The starting design is an 89-residue minibinder for a DUF5615 domain-containing protein from the Parcubacteria group. Its first strand pairs with an exposed strand of the target, while its helices rest against a neighbouring helical surface.

Target sequence: MMKLQFLLDANISPETAIFLRSFGFEVKSLIEAGLGGINDAEVAKIAEREKRVIITFDLDFGEMYYFASKKKFGVMVLRFDDQRVETVNAVLKRFFETGRTVLTRRSRKLIILTETEMRIIE

Starting binder sequence: MLRVREDEDEYLREILERHGIDLDAFPDFEDMSAEELIRAIARQAPRTPRGDRLRALLMMIIQDPELREELRRLLRRVFRRYRRRRRRQ

Predicted starting complex, target first:
């Protein structure tokens, strides 16, 4: 079984990193690592090298991934109306309880996650 | 309840619309080269930080023959589907 590892973009709270680790995942947070100021290309290099799925609120990152990626890593873009940590963690919990197998099979895909829907792009 | 679905060609359309690209503005898209089509789209991108980033991305894609032809293929599919939906309405 492929082990899921995450990379949390700087716009994702470190509290979500703590939450995901409590769920048993290996997680790197750019904020915790002191890398909150690096650009998207640098984030992508880390994700590719370390085989991590990026979690981000940044729609522009999703667009860049869609056009330019050779699919060497996965990206989950969160499109939530409410970006409070409590809401983010609740939605991610539901996702992993319901859609974990889908993400494991799609670990190198672009996923758009809303409060009610997971869209797998390509 | 969390729904799961596979997306088929709607994401590119959404990107274009999010940036204010008028999908009706390309009547001759079938006859355009990859460079012509991508440049035409880039010209429509708004002069905002987000639009500037899209324009820069599109100009980068033009420089790669494989990427520009793949994007042309996707764009043609999006435009054909968009026109079919418009005619049915």
């Amino acid at each position: 079984m492929m082990k899921l590892q995450f990379l949390l973009d700087a716009n994702i709270s470190p509290e979500t990193a703590i939450f995901l680790r409590s769920f048993g995942f290996e997680v790197k947070s750019l904020i915790e690592a002191g890398l909150g100021g690096i650009n998207d290309a640098e984030v992508a290099k880390i994700a590719e090298r370390e085989k991590r799925v990026i979690i981000t609120f940044d729609l522009d990152f999703g667009e860049m991934y869609y056009f330019a990626s050779k699919k060497k890593f996965g990206v989950m873009v969160l499109r939530f109306d409410d970006q409070r940590v409590e809401t983010v963690n609740a939605v991610l919990k539901r996702f992993f309880e319901t859609g974990r197998t889908v993400l494991t099979r799609r670990s190198r895909k672009l996923i758009i996650l809303t409060e009610t829907e997971m869209r797998i792009i390509e | 309840m969390l729904r799961v679905r596979e997306d088929e060609d709607e994401y590119l359309r959404e990107i274009l619309e999010r940036h204010g690209i008028d999908l009706d503005a390309f009547p001759d898209f079938e006859d355009m080269s990859a460079e012509e089509l991508i440049r035409a789209i880039a010209r429509q991108a708004p002069r905002t930080p987000r639009g500037d980033r899209l324009r820069a991305l599109l100009m980068m894609i033009i420089q790669d023959p494989e990427l520009r032809e793949e994007l042309r293929r996707l764009l043609r599919r999006v435009f054909r589907r968009y026109r079919r939906r418009r005619r049915r309405q």

The binder's Arg3, Arg5 and Asp7 make backbone hydrogen bonds along the target strand from Thr116 to Ile120. The binder's Leu12, Ile15, Leu57, Ile61 and Leu71 gather around the target's Phe67, and its Arg18, Arg50 and Arg53 form salt bridges with the target's Glu63 or Asp60.

All structures and effects on binding here are computed, inferred from a model's assessment of the interface rather than measured. Each round alters the baseline, the best binder so far.

Round 1 changes Leu2 to Pro, and predicted affinity is about the same. In the binder's first strand, leucine lies against the target's Phe95, Leu113, Thr116 and Glu117, whereas proline only grazes that area. This packing appears dispensable, but removing it gains nothing, so the baseline stays.

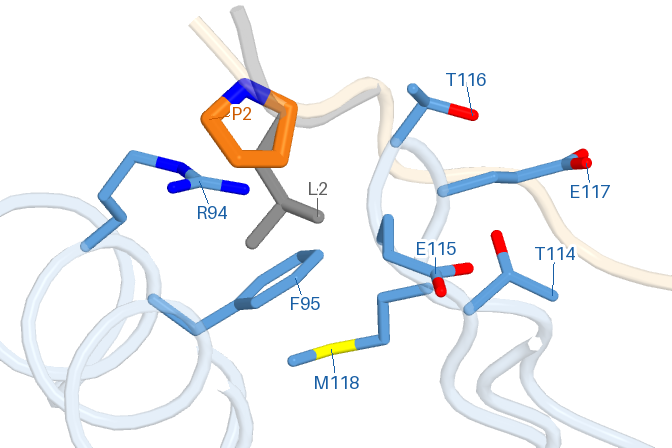
Leu2 to Pro near the target's Phe95, Thr116 and Glu117, with the old side chain gray, the new one orange and target residues blue. In every panel, a dashed line is a polar contact in that particular model; the description keeps to bonds found in a majority of the models.

Round 2 changes Glu8 to Asp and His19 to Phe, and the design is predicted to bind far worse. Both sit in the first helix, where Glu8 has no consistent target contact and His19 hydrogen bonds to the target's Glu63. Phenylalanine cannot make that bond, a plausible cost beside an acidic surface. However, the new complex cannot be modelled reliably, and neither change is tested alone. Both are dropped.

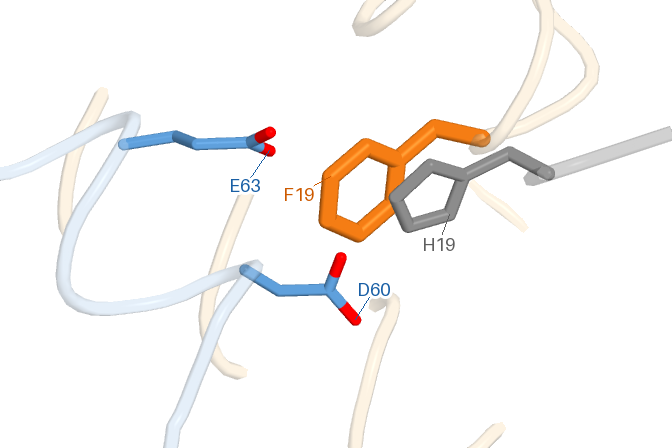
His19 to Phe, with the target's Asp60 and Glu63.

In round 3, Glu10 to Thr leaves predicted affinity essentially level. This first-helix glutamate only brushes the target's Arg119, and threonine makes no lasting contact. The position seems peripheral, and the baseline is unchanged.

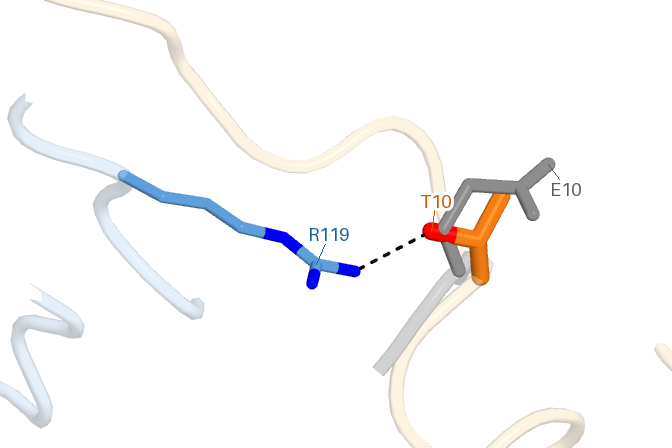
Glu10 to Thr beside the target's Arg119.

Round 4 changes Asp7 to Thr, and predicted affinity is higher. At the end of the binder's strand, aspartate has a salt bridge to the target's Arg119 and a backbone bond to Ile120. Threonine merely skims the target's Ile121 and Glu122, but the pose shifts. The binder's Glu6 takes over the aspartate's partners, and its Met1 replaces Leu2 against the target's Phe95 and Leu113. The strand seems to have slid by one residue, and this new alignment may explain the gain. Thr7 joins the baseline.

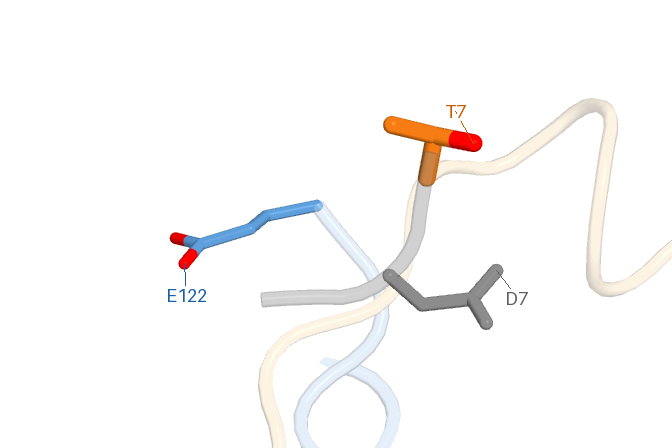
Asp7 to Thr near the target's Glu122, with the old binder superimposed on the new pose.

With Arg50 to Met in round 5, the design is predicted to bind about as well as before. The third helix gives up a salt bridge to the target's Asp60, which methionine hardly reaches. That charge pair appears optional, perhaps because water and salt weaken exposed pairs. The baseline keeps arginine.

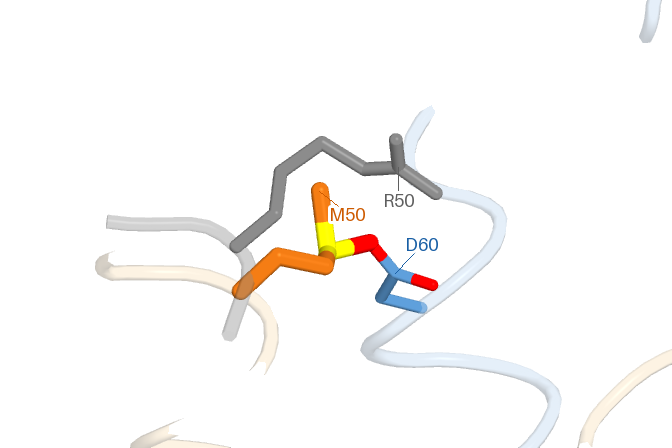
Arg50 to Met beside the target's Asp60.

Round 6 changes Glu6 to Val, which is predicted to bind better. Valine loses the salt bridge to the target's Arg119 and the packing against Ile121, yet retains backbone bonds to Ile120 and Glu122. No added contact explains the gain. Valine branches close to the backbone and favors an extended conformation, so it may steady the strand. Val6 is carried forward.

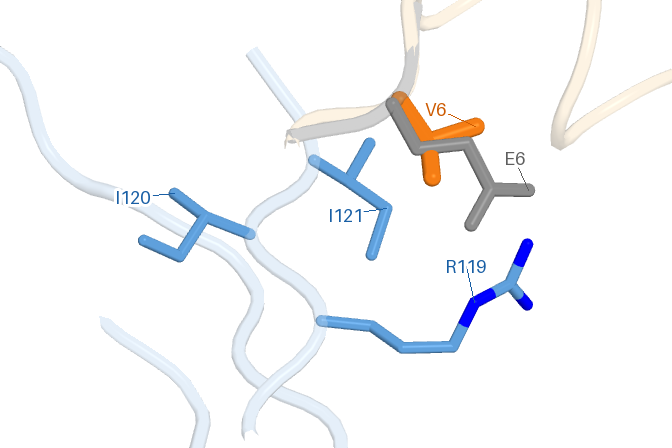
Glu6 to Val alongside the target's Arg119, Ile120 and Ile121.

Round 7 combines Met1 to Ser, Arg18 to Phe and Glu66 to Asp, and predicted affinity is lower. At the binder's tip, serine is too small to replace methionine against the target's Leu113, Glu117 and Met118. In the first helix, Phe18 forfeits a salt bridge to the target's Glu63, and in the fourth, the shorter Asp66 loses one to the target's Lys70. Any of these losses could be responsible, and none of the changes is kept.

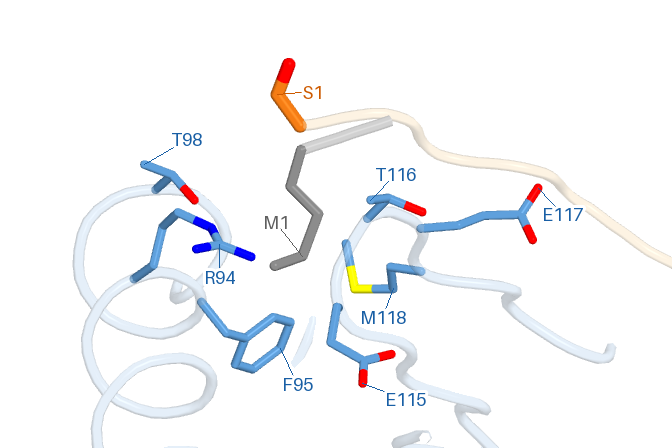
Met1 to Ser near the target's Thr116, Glu117 and Met118.

Round 8 brings Arg3 to Phe and Arg50 to Tyr, with no clear difference in predicted affinity. On the strand, Phe3 loses a hydrogen bond to the backbone of the target's Thr98, but still lies against Val102 and Met118 and also meets Gly99. Tyr50 rests against the target's Asp60 in place of the salt bridge. Packing may compensate for the lost polar contacts, and the baseline stands.

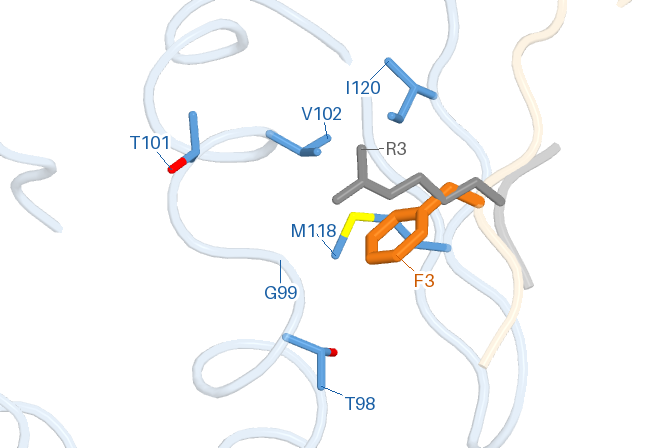
Arg3 to Phe among the target's Thr98, Gly99, Val102 and Met118.

Round 9 changes Arg3 to Val, Val4 to Arg and Val6 to Ile, and predicted affinity holds steady. Val3 retains contact with the target's Met118 but loses Thr98 and Val102. Arg4 gains a salt bridge to the target's Glu117, and Ile6 reaches the target's Ile121. The backbone bonds at binder positions 4 and 6 survive, suggesting that the pairing tolerates varied side chains. The changes are set aside.

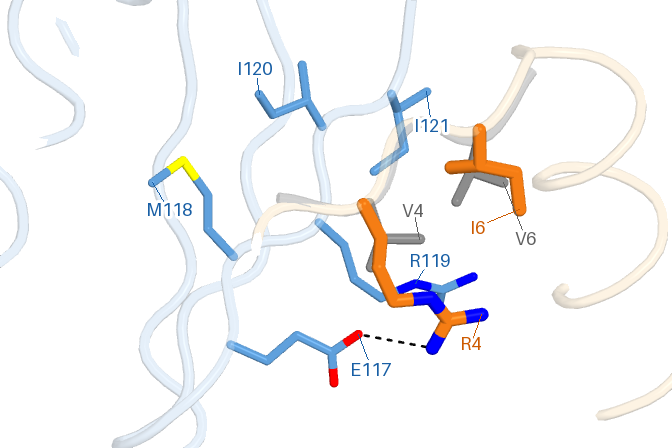
Val4 to Arg and Val6 to Ile along the target's Glu117 to Ile121.

In round 10, Glu14 to Ile, Arg53 to Asp and Glu66 to Val together make predicted affinity far lower. These helical positions lose their salt bridges to the target's Arg119, Asp58 and Lys70, respectively. Asp53 also brings negative charge toward an already acidic patch. Repulsion there is a reasonable suspect, although the combination cannot establish it. The baseline is retained.

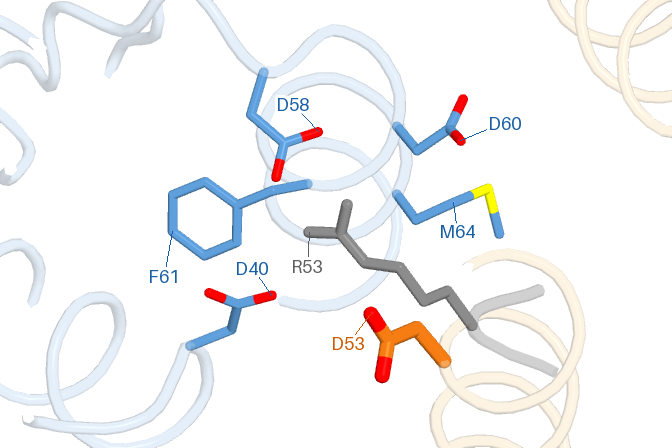
Arg53 to Asp near the target's Asp40, Asp58 and Asp60.

Round 11 changes Val4 to Glu, Leu54 to Trp and Leu74 to Ile, and the result is predicted to bind better. Glu4 keeps the strand's backbone bonds and adds a salt bridge to the target's Arg119. In the third helix, Leu54 has no regular partner, whereas the larger tryptophan reaches the target's Asp60 and Met64. In the fourth, Ile74 settles against the target's Phe67, which leucine only grazes. Charge pairing and fuller hydrophobic burial could both contribute, and all three changes enter the baseline.

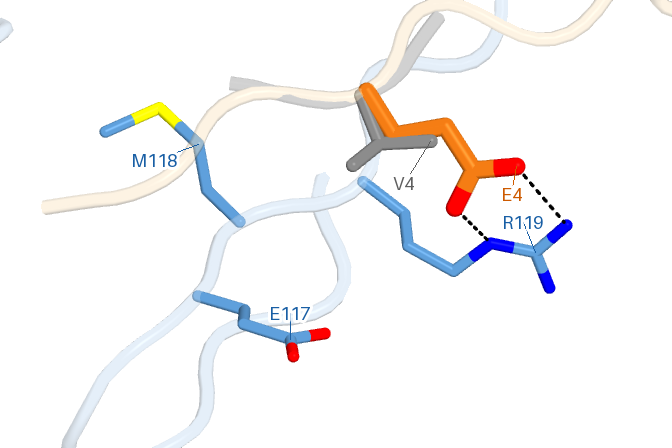
Val4 to Glu beside the target's Glu117, Met118 and Arg119.

Round 12 pairs Arg5 to Lys with Glu14 to Ile, and predicted affinity is little changed. Like arginine, Lys5 lies against the target's Ile120 and forms a salt bridge to Glu122. Ile14 again loses the bridge to the target's Arg119, this time without an evident penalty, which makes it a less likely culprit in round 10. Neither change is adopted.

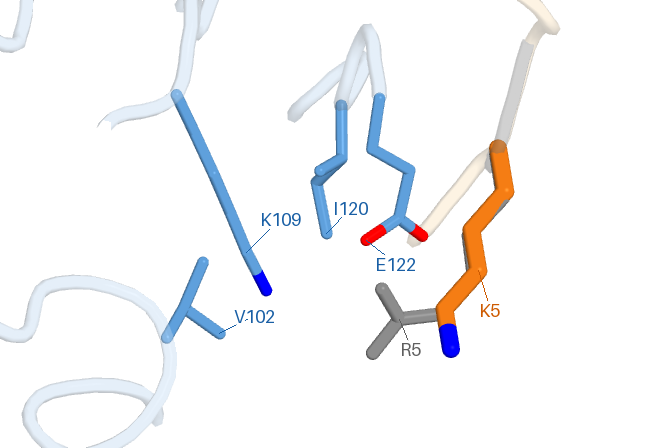
Arg5 to Lys with the target's Lys109, Ile120 and Glu122.

Round 13 changes Glu14 to Arg and Glu70 to Ser, and predicted affinity rises. The local contacts do not explain this. Arg14 replaces a salt bridge with a like charge near the target's Arg119, and Ser70, in the fourth helix, has less contact than glutamate with the target's Ala68 and Lys70. Elsewhere, the binder's Val6 meets the target's Arg119, its Arg18 pairs with the target's Asp60, and its Leu57 reaches the target's Tyr65. A subtle resettling may be responsible, and both changes are carried forward.

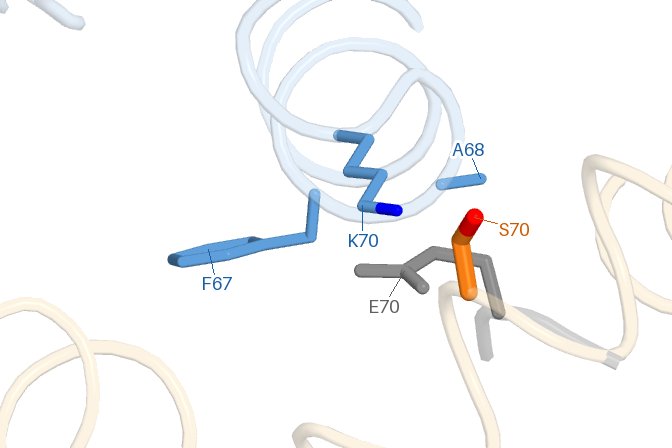
Glu70 to Ser near the target's Phe67, Ala68 and Lys70.

Round 14 makes Leu2 to Pro, Ile15 to Val and His19 to Gln, and the design is predicted to bind comparably. Proline, lacking an amide hydrogen, loses the backbone bond to the target's Thr116 but keeps the one to Met118. The smaller Val15 stays against the target's Glu63 and loses Phe67. Gln19 preserves histidine's hydrogen bond, now with the target's Asp60, as the phenylalanine of round 2 could not. The baseline stays as it is.

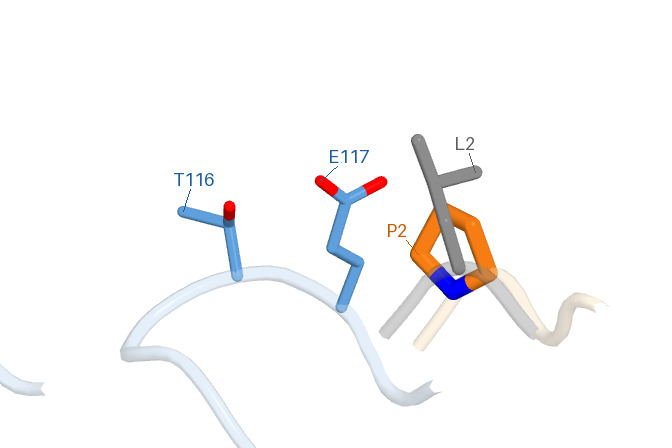
Leu2 to Pro beside the target's Thr116 and Glu117.

In round 15, Tyr11 to Asn lowers predicted affinity. From the first helix, tyrosine hydrogen bonds to the target's Glu63 and nestles among Phe67, Leu110, Ile112, Arg119 and Ile121. Asparagine keeps only the contacts with Phe67 and Ile121. This site, where the target's helix and strands meet, appears to suit a large ring with a polar tip, and tyrosine remains.

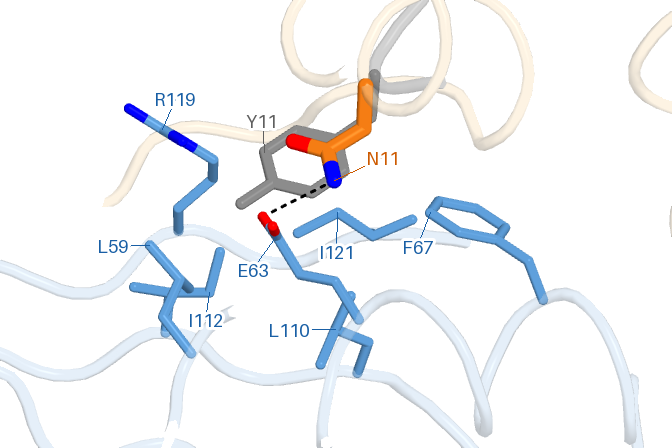
Tyr11 to Asn among the target's Glu63, Phe67, Leu110, Ile112 and Ile121.

Round 16 changes Leu58 to Ile, with no appreciable effect on predicted affinity. In the third helix, isoleucine sits more closely against the target's Met64 than leucine does. Either hydrophobic shape seems adequate, so the baseline keeps leucine.

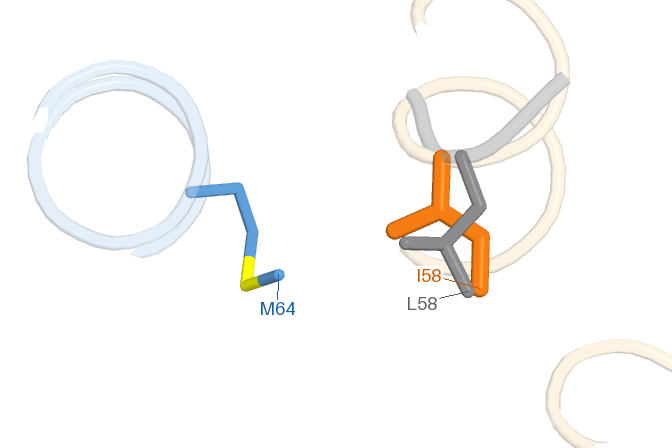
Leu58 to Ile beside the target's Met64.

Round 17 changes Leu57 to Arg, and the design is predicted to bind worse. This third-helix leucine fits against the target's Asp40, Asp60, Phe61 and Tyr65. Arginine forms salt bridges with the target's Asp40 and Asp58 and still touches Phe61, but loses Asp60 and Tyr65. The new charge pairs probably fail to repay the lost packing and the cost of partly burying a charge. The change is dropped.

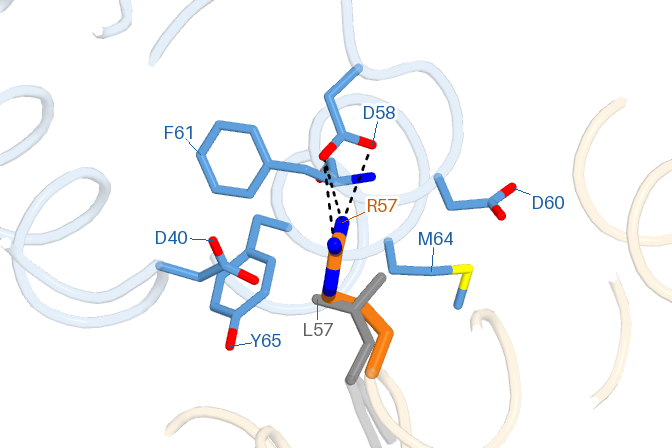
Leu57 to Arg among the target's Asp40, Asp58, Phe61 and Tyr65.

The best design overall is the baseline from round 13, which carries Val4 to Glu, Glu6 to Val, Asp7 to Thr, Glu14 to Arg, Leu54 to Trp, Glu70 to Ser and Leu74 to Ile. Its predicted affinity is far higher than the starting design's, and its interface is modelled with confidence.

Final binder sequence: MLRERVTEDEYLRRILERHGIDLDAFPDFEDMSAEELIRAIARQAPRTPRGDRWRALLMMIIQDPELRESLRRILRRVFRRYRRRRRRQ

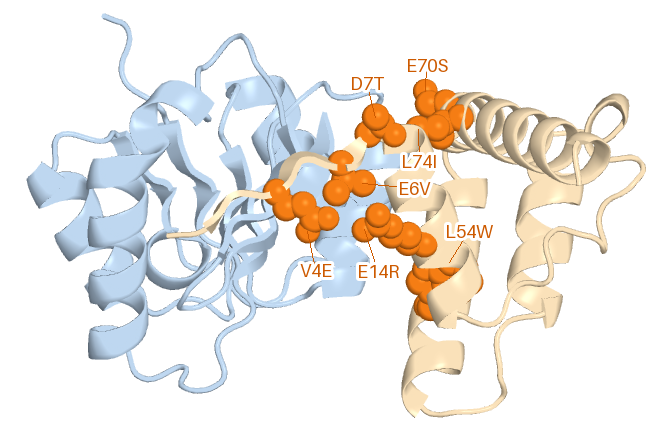
The whole final complex, with the target pale blue, the binder pale orange and side chains that differ from the start as orange spheres.

For this target, the predictions favor a paired strand supported by hydrophobic helices. Binder positions 2, 4 and 6 bond to the target's backbone from Thr116 to Glu122, with valine or isoleucine suiting position 6 and threonine preferred over aspartate at 7. Binder position 11 calls for tyrosine's reach and position 57 for a nonpolar side chain such as leucine. Around them, the binder's Leu12, Ile15, Trp54, Ile61, Leu67, Leu71 and Ile74 cover the target's helical face from Met64 to Ala68.

With less certainty, since the evidence comes from combined changes, the predictions favor methionine at binder position 1, arginine at 18 and 53 and a hydrogen bond donor at 19, the last three facing the target's Asp58, Asp60 and Glu63. They argue against shrinking the binder's Tyr11 to a small polar residue, trading Leu57's packing for salt bridges and, more tentatively, placing an acid or a purely nonpolar ring at binder positions 53 and 19, respectively.